The surface that this binder covers on Drosophila GH22034 is made mostly of loops, with some strand and helix. Aromatic and aliphatic side chains lie across it, interspersed with positively charged and other polar groups. The starting design is a 63-residue helical minibinder.

Target sequence: MFFTISYLVVFTLILCDGYTRHTNLKCEVLEKSVIKIPMCKLKVMGRGRIAANVELDILQLPVESIQVKYSVFKKQNVYLPFLFNVSLDFCHFMKHPNRLNVFYYFHRALMPYTNWNHTCPYNHKIIIKDFVLTDEMFAKVPIPEGSYMFDVKVASNYTWVANFHAYFDANLKQNFAKRTN

Starting binder sequence: QLTIRDLLEDELELNQTLKEILENILEDDEDDGDDAPQEDPNKVKEKVEDTQKTIDKLEKILQ

Predicted starting complex, target first:
């Protein structure tokens, strides 16, 4: 009995390696004549993993110009601006990736889960499938432990069409190691 | 309830985090900068220095 309880505590601690994960996802259509968002969900994948799934139908094709505005907010009582407030030309970025731009690291993390790994123009729907956050994705972007929101606004052919709010917790493992050193 | 000290401590955390990120980016570019034309790394180095100056000011205020 005592050994059974001890194993459960140890096993629980191992399984609860408080890693970075999604907590909420909100998708907003800003221009209904240009896009639809038929899929915007978080899915529980087991073992504390939460996957984001987004599908975006583009009603006015081709897409030849894409602007992306992004920011990271950190939760205190409310979400306050924390890092970045950046606008970029996404089509130019895809042709000329820039490692000195923090977006490079966020996009690199996302790219394996997407169908947009090619240069503009885009002539198809946009898909993010089963995107799971990991601590490794933040190795070059070591944010403190806390709750965050990634705010992304997208323009297609110079019209703002969508706004995404991806909420996530940055977990304790990385921050715990820093505190105990 | 947020105090002025809380806001300054949050601003310090923000700047410390930004500095670390920029330093990591500079280090990564040195290791793997073979392909596309790079941004001017001196502009990023200037940002690191400016961020450090802000950190120093905030630390002095908070001492």
């Amino acid at each position: 009995m005592f050994f059974t309880i001890s194993y459960l505590v140890v096993f629980t601690l191992i399984l609860c390696d408080g890693y970075t994960r999604h907590t909420n996802l909100k998708c907003e259509v800003l221009e209904k004549s240009v896009i639809k968002i038929p899929m915007c969900k978080l899915k529980v994948m087991g073992r504390g993993r939460i996957a984001a799934n987004v599908e975006l139908d583009i009603l006015q094709l081709p897409v030849e110009s894409i602007q992306v505005k992004y920011s990271v907010f950190k939760k205190q009582n409310v979400y306050l601006p924390f890092l970045f407030n950046v606008s970029l030309d996404f089509c130019h970025f895809m042709k000329h990736p820039n490692r000195l731009n923090v977006f490079y690291y966020f996009h690199r993390a996302l790219m394996p889960y997407t169908n947009w790994n090619h240069t503009c123009p885009y002539n198809h729907k946009i898909i993010i499938k089963d995107f799971v956050l990991t601590d490794e994705m933040f190795a070059k972007v070591p944010i403190p432990e806390g709750s965050y929101m990634f705010d992304v606004k997208v323009a297609s052919n110079y019209t703002w069409v969508a706004n995404f709010h991806a909420y996530f917790d940055a977990n304790l493992k990385q921050n715990f190691a820093k505190r105990t050193n | 309830q947020l105090t002025i000290r809380d806001l300054l401590e949050d601003e310090l955390e923000l700047n410390q985090t930004l500095k670390e990120i920029l330093e990591n980016i500079l280090e990564d570019d040195e290791d793997d900068g073979d392909d596309a034309p790079q941004e001017d790394p001196n502009k990023v180095k200037e940002k690191v220095e400016d961020t450090q100056k802000t950190i120093d000011k905030l630390e002095k205020i908070l001492q």

Every structure here is computed rather than measured, and each change in binding reflects how a structure prediction model rates that variant's interface. Mutations are always in the binder, and each trial is built on and compared with the current lead, meaning the best design so far. At first this is the starting design, which the model cannot place reliably on the target.

## Trial 1: p.Glu20Arg and p.Ile25Gln

Both mutations fall in the binder's first helix, where neither Glu20 nor Ile25 has a contact that can be trusted. Predicted affinity is lower. The variant also lacks a settled position on the target, so contacts cannot say whether the charge reversal or the loss of a hydrophobic side chain is responsible.

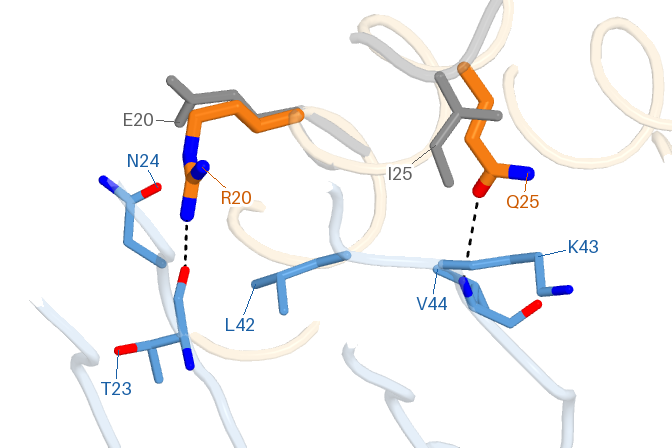
The mutations p.Glu20Arg and p.Ile25Gln, with the old binder laid onto the new pose, show old side chains in gray, new ones in orange, and target Thr23, Asn24, Leu42, Lys43 and Val44 in blue. Throughout, dashed lines are the polar contacts of just the one model drawn; a bond that most other predictions lack is treated as absent in the text.

## Trial 2: p.Ile21His and p.Val44Ser

Binder Ile21 in the first helix and Val44 in the second, both without defined partners, become more polar. This variant is expected to be a weaker binder, and its placement remains uncertain. Losing nonpolar surface could harm either the fold or the interface, and the two mutations cannot be judged separately.

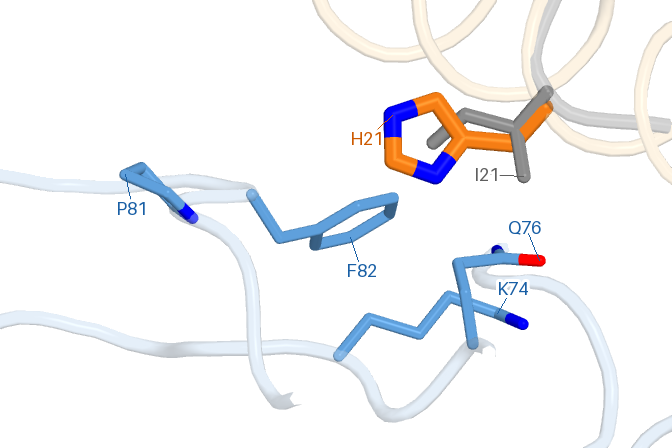
The p.Ile21His site is shown with target Lys74, Gln76, Pro81 and Phe82.

## Trial 3: p.Glu13Asp and p.Ile25Thr

In the binder's first helix, Glu13 shortens while keeping its charge, and Ile25 becomes smaller and more polar. What either originally touches is unknown. The pair is computed to be unfavorable. No dependable complex emerges, leaving shorter reach and reduced hydrophobicity as possible causes.

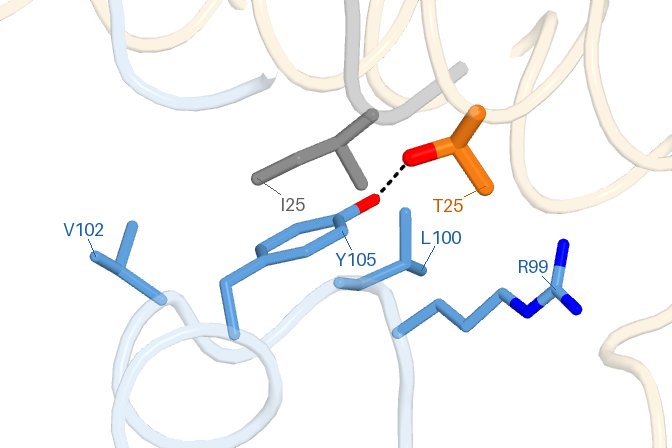
Target Arg99, Leu100, Val102 and Tyr105 are drawn with p.Ile25Thr.

## Trial 4: p.Ile25Val

Binder Ile25, its contacts still unresolved, loses a single methylene group and stays branched and nonpolar. The result is lower predicted affinity. The variant has no reliable pose to inspect, but because this mutation stands alone, it suggests that hydrophobic character is not enough here and that side-chain size matters too.

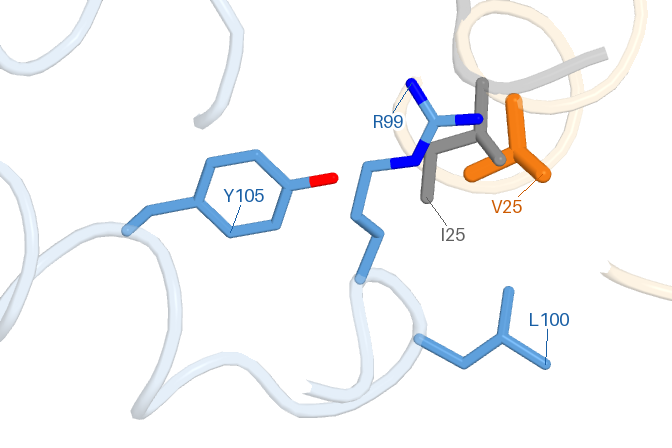
The p.Ile25Val site appears with target Arg99, Leu100 and Tyr105.

## Trial 5: p.Asp32Trp

Asp32, at the end of the binder's first helix and with no assignable partner, becomes a large aromatic residue. Predicted affinity is about the same, and the mutation is not kept. The model does now place the binder, with Trp32 resting against target Arg99 and Tyr104. An indole ring suits both kinds of neighbor, but a plausible contact need not improve the interface as a whole.

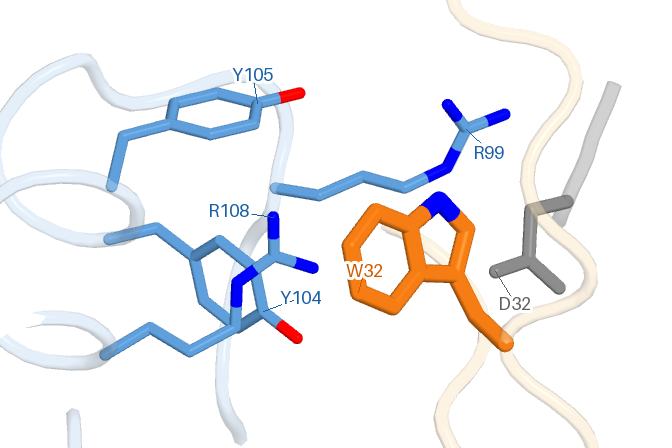
A close-up shows p.Asp32Trp with target Arg99, Tyr104, Tyr105 and Arg108.

## Trial 6: p.Asp29Phe and p.Glu39Phe

Phenylalanine replaces two acidic binder residues whose contacts are undetermined, Asp29 in the first helix and Glu39 in the following loop. Together the mutations are computed to be unfavorable. The binder finds no convincing position, so the cost cannot be traced to either ring or either lost charge.

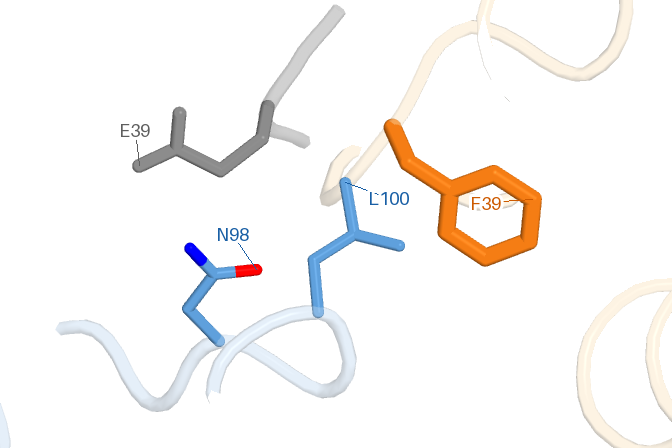
The p.Glu39Phe site is drawn with target Asn98 and Leu100.

## Trial 7: p.Ile21Tyr

Midway along the binder's first helix, Ile21 has no established contacts and is exchanged for tyrosine. The variant is expected to bind about as well as the current lead, which stays in place. Tyr21 hydrogen-bonds to the backbone of target Arg99 and lies against target Val102, Tyr105, Lys140, Val141 and Pro142. This largely nonpolar patch apparently accommodates a ring, although the contacts do not explain why no gain follows.

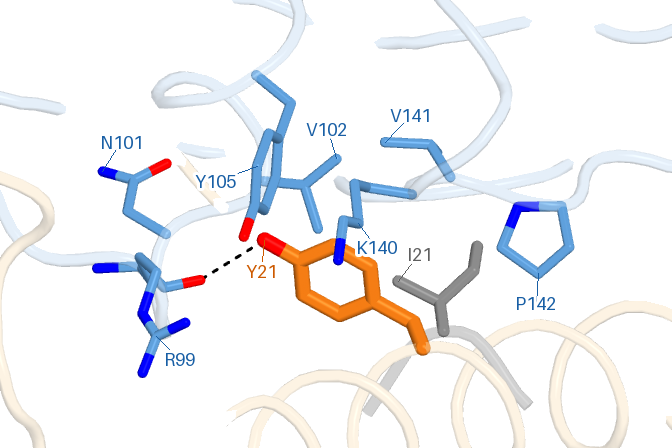
The p.Ile21Tyr site is shown among target Arg99, Val102, Tyr105, Lys140, Val141 and Pro142.

## Trial 8: p.Glu13Gln and p.Glu39Asp

One mutation neutralizes Glu13 in the binder's first helix, and the other shortens Glu39 in its loop. Neither glutamate has a known partner in the current lead. Predicted affinity comes out lower, with the binding mode still unresolved. The charge at position 13 or the reach at position 39 may matter, but this pairing cannot distinguish them.

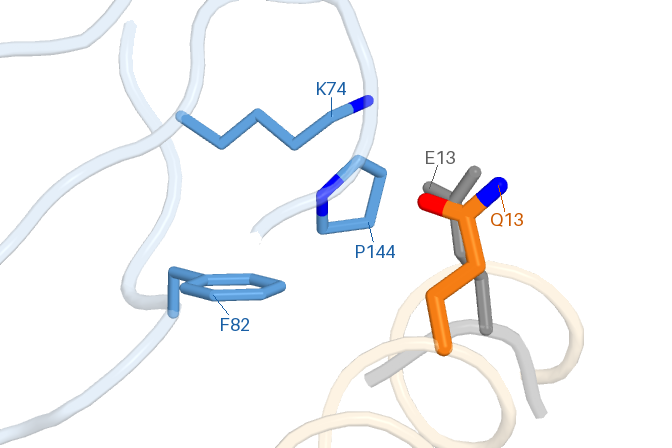
Target Lys74, Phe82 and Pro144 accompany p.Glu13Gln.

## Trial 9: p.Thr17Lys and p.Ala36Leu

Binder Thr17 in the first helix becomes long and positively charged, while loop residue Ala36 gains hydrophobic bulk. Their original contacts are uncertain. A weaker binder is expected, and the model again settles on no clear arrangement. Lysine may be a poor match for a surface with basic groups of its own, though the leucine could equally be responsible.

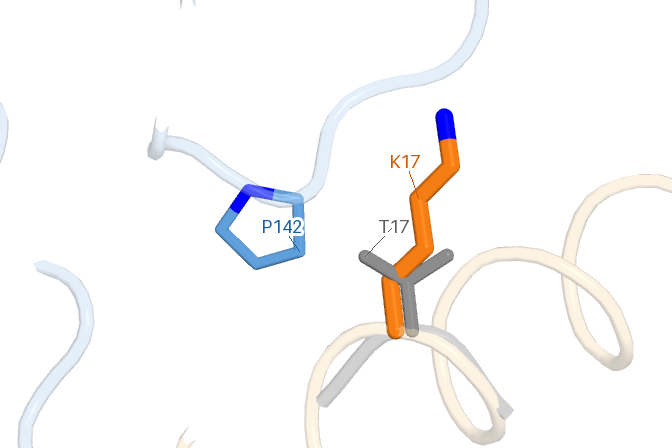
The p.Thr17Lys site is shown with target Pro142.

## Trial 10: p.Ala36Ser

Ala36, with no identifiable target neighbor, gains a hydroxyl group in the binder's loop. The mutation is computed to be roughly neutral and is not carried forward. The complex stays poorly defined, and a small change in a probably flexible loop may simply have little effect.

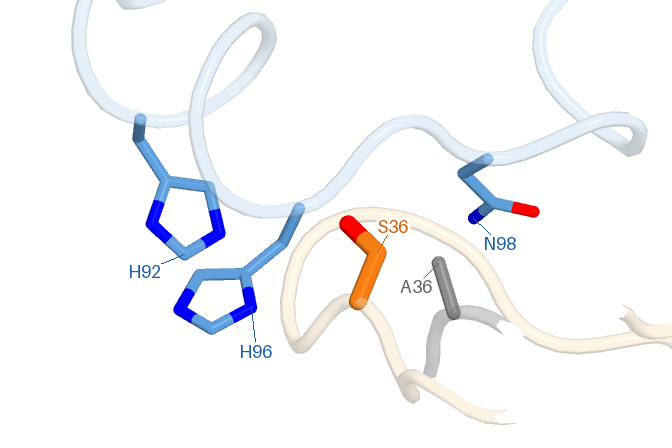
A close-up of p.Ala36Ser includes target His92, His96 and Asn98.

## Trial 11: p.Leu18Trp

Tryptophan replaces Leu18 in the binder's first helix, another residue whose contacts cannot be read from the current lead. Predicted affinity is essentially unchanged, so leucine stays. In the variant, Trp18 sits against target Leu100, Val102 and Tyr105. These are chemically suitable partners for a large hydrophobic ring, so the contacts alone do not account for the lack of benefit.

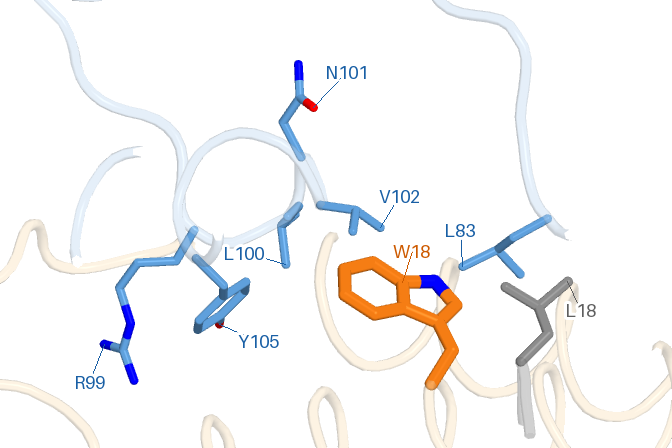
The p.Leu18Trp site appears with target Leu83, Arg99, Leu100, Val102 and Tyr105.

## Trial 12: p.Thr17Tyr and p.Glu39Gln

The binder takes an aromatic ring at helical Thr17 and loses the charge of loop residue Glu39, neither of which has a firm contact beforehand. This combination is expected to be a weaker binder. Crowding at position 17 and the loss of a useful acid at position 39 are both possible, but there is no trustworthy pose in which to check them.

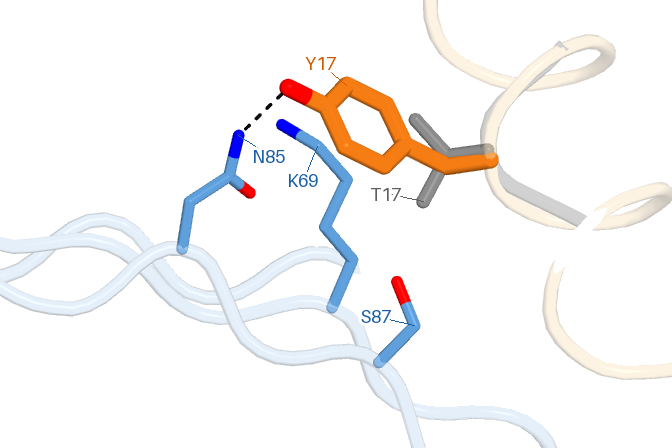
Target Lys69, Asn85 and Ser87 are drawn with p.Thr17Tyr.

## Trial 13: p.Asp28Lys

This mutation reverses the charge of Asp28, late in the binder's first helix, where its partners are undefined. Predicted affinity stays about level, and the current lead is retained. Lys28 cannot be placed with confidence either, so the result says little about which charge this position would prefer in a well-seated binder.

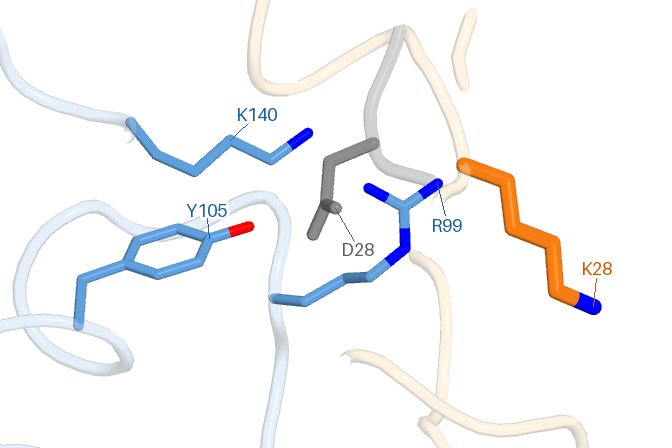
The p.Asp28Lys site is shown with target Arg99, Tyr105 and Lys140.

## Trial 14: p.Ile25Tyr

Binder Ile25, still without assigned contacts, now becomes a larger, aromatic residue. The mutation is computed to be unfavorable and yields no reliable placement. Since valine and tyrosine each lower predicted affinity on their own, the position seems to prefer the size and shape of isoleucine. The paired trials with glutamine and threonine are consistent with that reading.

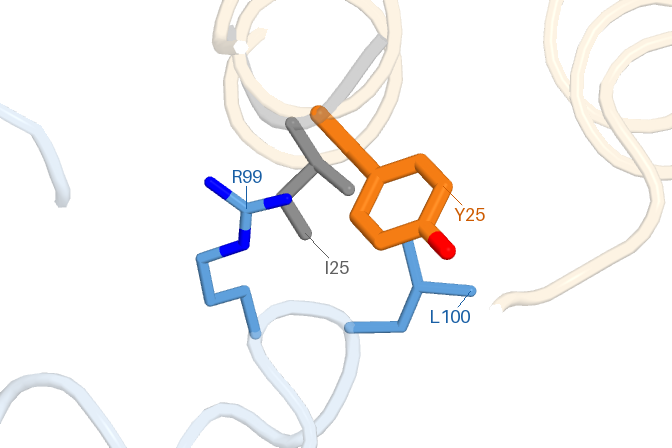
A close-up shows p.Ile25Tyr with target Arg99 and Leu100.

## Trial 15: p.Leu14Ser

Leu14 in the binder's first helix, with no dependable contacts of its own, is exchanged for a small polar residue. Predicted affinity is higher, and this variant becomes the current lead.

The binder now has a defined position, with Ser14 lying against target Phe82 and hydrogen-bonding to the backbone of target Leu83. A likely explanation is that the smaller side chain lets the helix approach this stretch of the target, while its hydroxyl satisfies a backbone group that a leucine side chain cannot. Even among hydrophobic target residues, the available partner can be the polar main chain.

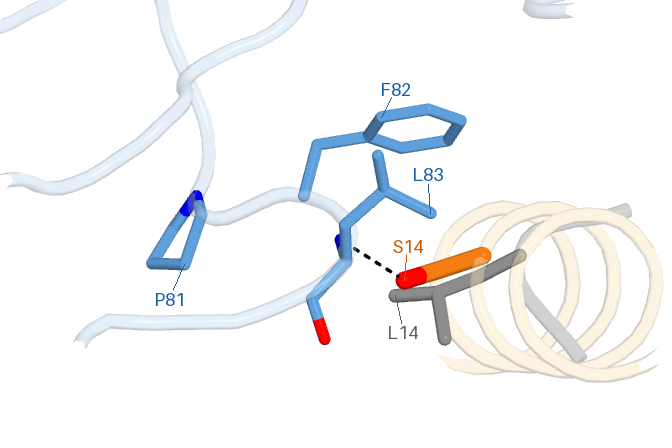
The p.Leu14Ser site is drawn with target Pro81, Phe82 and Leu83.

## Trial 16: p.Asp10His

With Ser14 in place, histidine replaces binder Asp10, about one helical turn away. The aspartate hydrogen-bonds to target Gln76 and rests against both that residue and target Leu80. The variant is expected to be a much stronger binder and takes over as the current lead.

His10 preserves the hydrogen bond to Gln76 and the contact with Leu80, and it also reaches target Phe82 and hydrogen-bonds to the backbone of target Pro81. The imidazole probably suits this mixed site because it combines a flat packing surface with nitrogens that can donate or accept hydrogen bonds. Farther along the helix, binder Asp28 gains a hydrogen bond to target Tyr105, which suggests that the whole helix may be better seated.

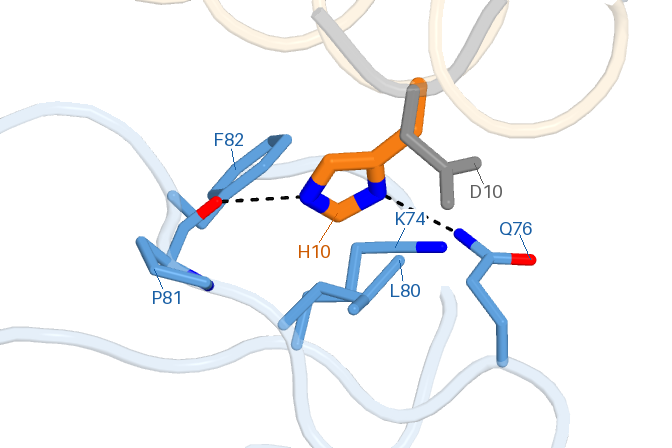
Target Lys74, Gln76, Leu80, Pro81 and Phe82 are shown with p.Asp10His.

## Trial 17: p.Asp29Val and p.Asp32His

Two aspartates near the end of the binder's first helix change in the design carrying His10 and Ser14. Asp29 makes no persistent contact with the target, whereas Asp32 lies against target Arg99 and forms a salt bridge with it. The pair is computed to be favorable, and both mutations are kept.

Val29 now meets target Arg99 and Leu100, and His32 stays against Arg99 without the salt bridge. Binder Asp28 picks up a salt bridge to that arginine and settles against target Tyr105. Binder Asn24 gains a hydrogen bond to the backbone of target Lys140, while binder Ile21 loses touch with target Val102. The benefit plausibly comes from adding nonpolar contact while another acid pairs with Arg99, but neither mutation is tested alone, so neither can take the credit.

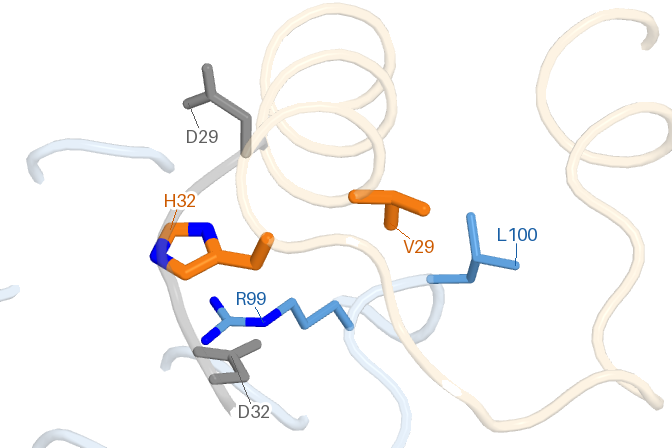
The mutations p.Asp29Val and p.Asp32His appear with target Arg99 and Leu100.

## The final design

The best design in the series carries p.Asp10His, p.Leu14Ser, p.Asp29Val and p.Asp32His. Its predicted affinity is far higher than that of the starting design, and its interface is modelled with confidence.

Final binder sequence: QLTIRDLLEHELESNQTLKEILENILEDVEDHGDDAPQEDPNKVKEKVEDTQKTIDKLEKILQ

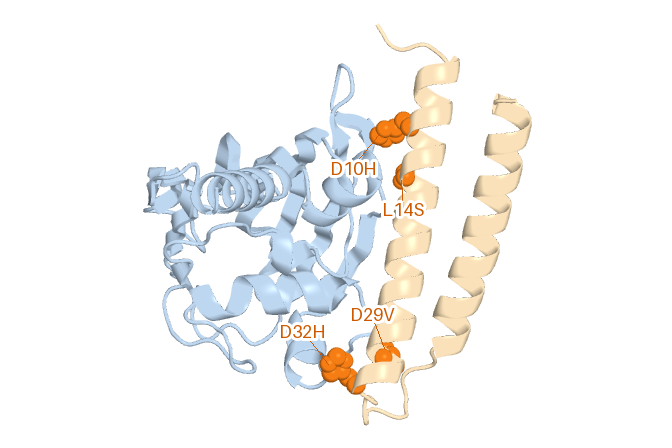
The whole final complex is shown with the target in pale blue, the binder in pale orange, and the side chains that differ from the start as orange spheres.

## What this target wants from a binder

The predictions favor a long helix whose early turns hydrogen-bond to the target backbone on either side of Phe82. The clearest evidence is for histidine at binder position 10, which offers both a ring and polar atoms, and for a small hydroxyl-bearing serine at position 14. Nearby, binder Leu2 covers target Gln76, Asn77 and Leu80.

In the middle of the helix, the favored design puts medium-sized branched side chains against hydrophobic surface. Binder Thr17 meets target Phe82, Leu83, Ile143 and Pro144, binder Ile21 meets target Leu83 and Val141, and binder Ile25 meets target Leu100, Val102 and Tyr105. Acids flank this strip, with binder Glu13, Glu20 and Asp28 pairing with target Lys74, Lys178 and Arg99 respectively, while binder Asn24 bonds to the target backbone.

At the far end, the predictions favor valine at position 29 together with histidine at position 32, beside target Arg99. Binder Asp34 also forms a salt bridge with that arginine, and binder Glu39, Pro41 and Val44 gather around target Leu100.

The predictions argue most directly against shrinking Ile25 or making it aromatic. They also suggest caution in changing binder Glu13, Thr17, Glu20, Glu39 or Val44, or putting histidine at position 21, although that evidence comes only from paired mutations in a poorly placed binder. Large aromatic residues at positions 18, 21 and 32 make plausible contacts when added singly to the starting design, but bring no predicted gain in affinity.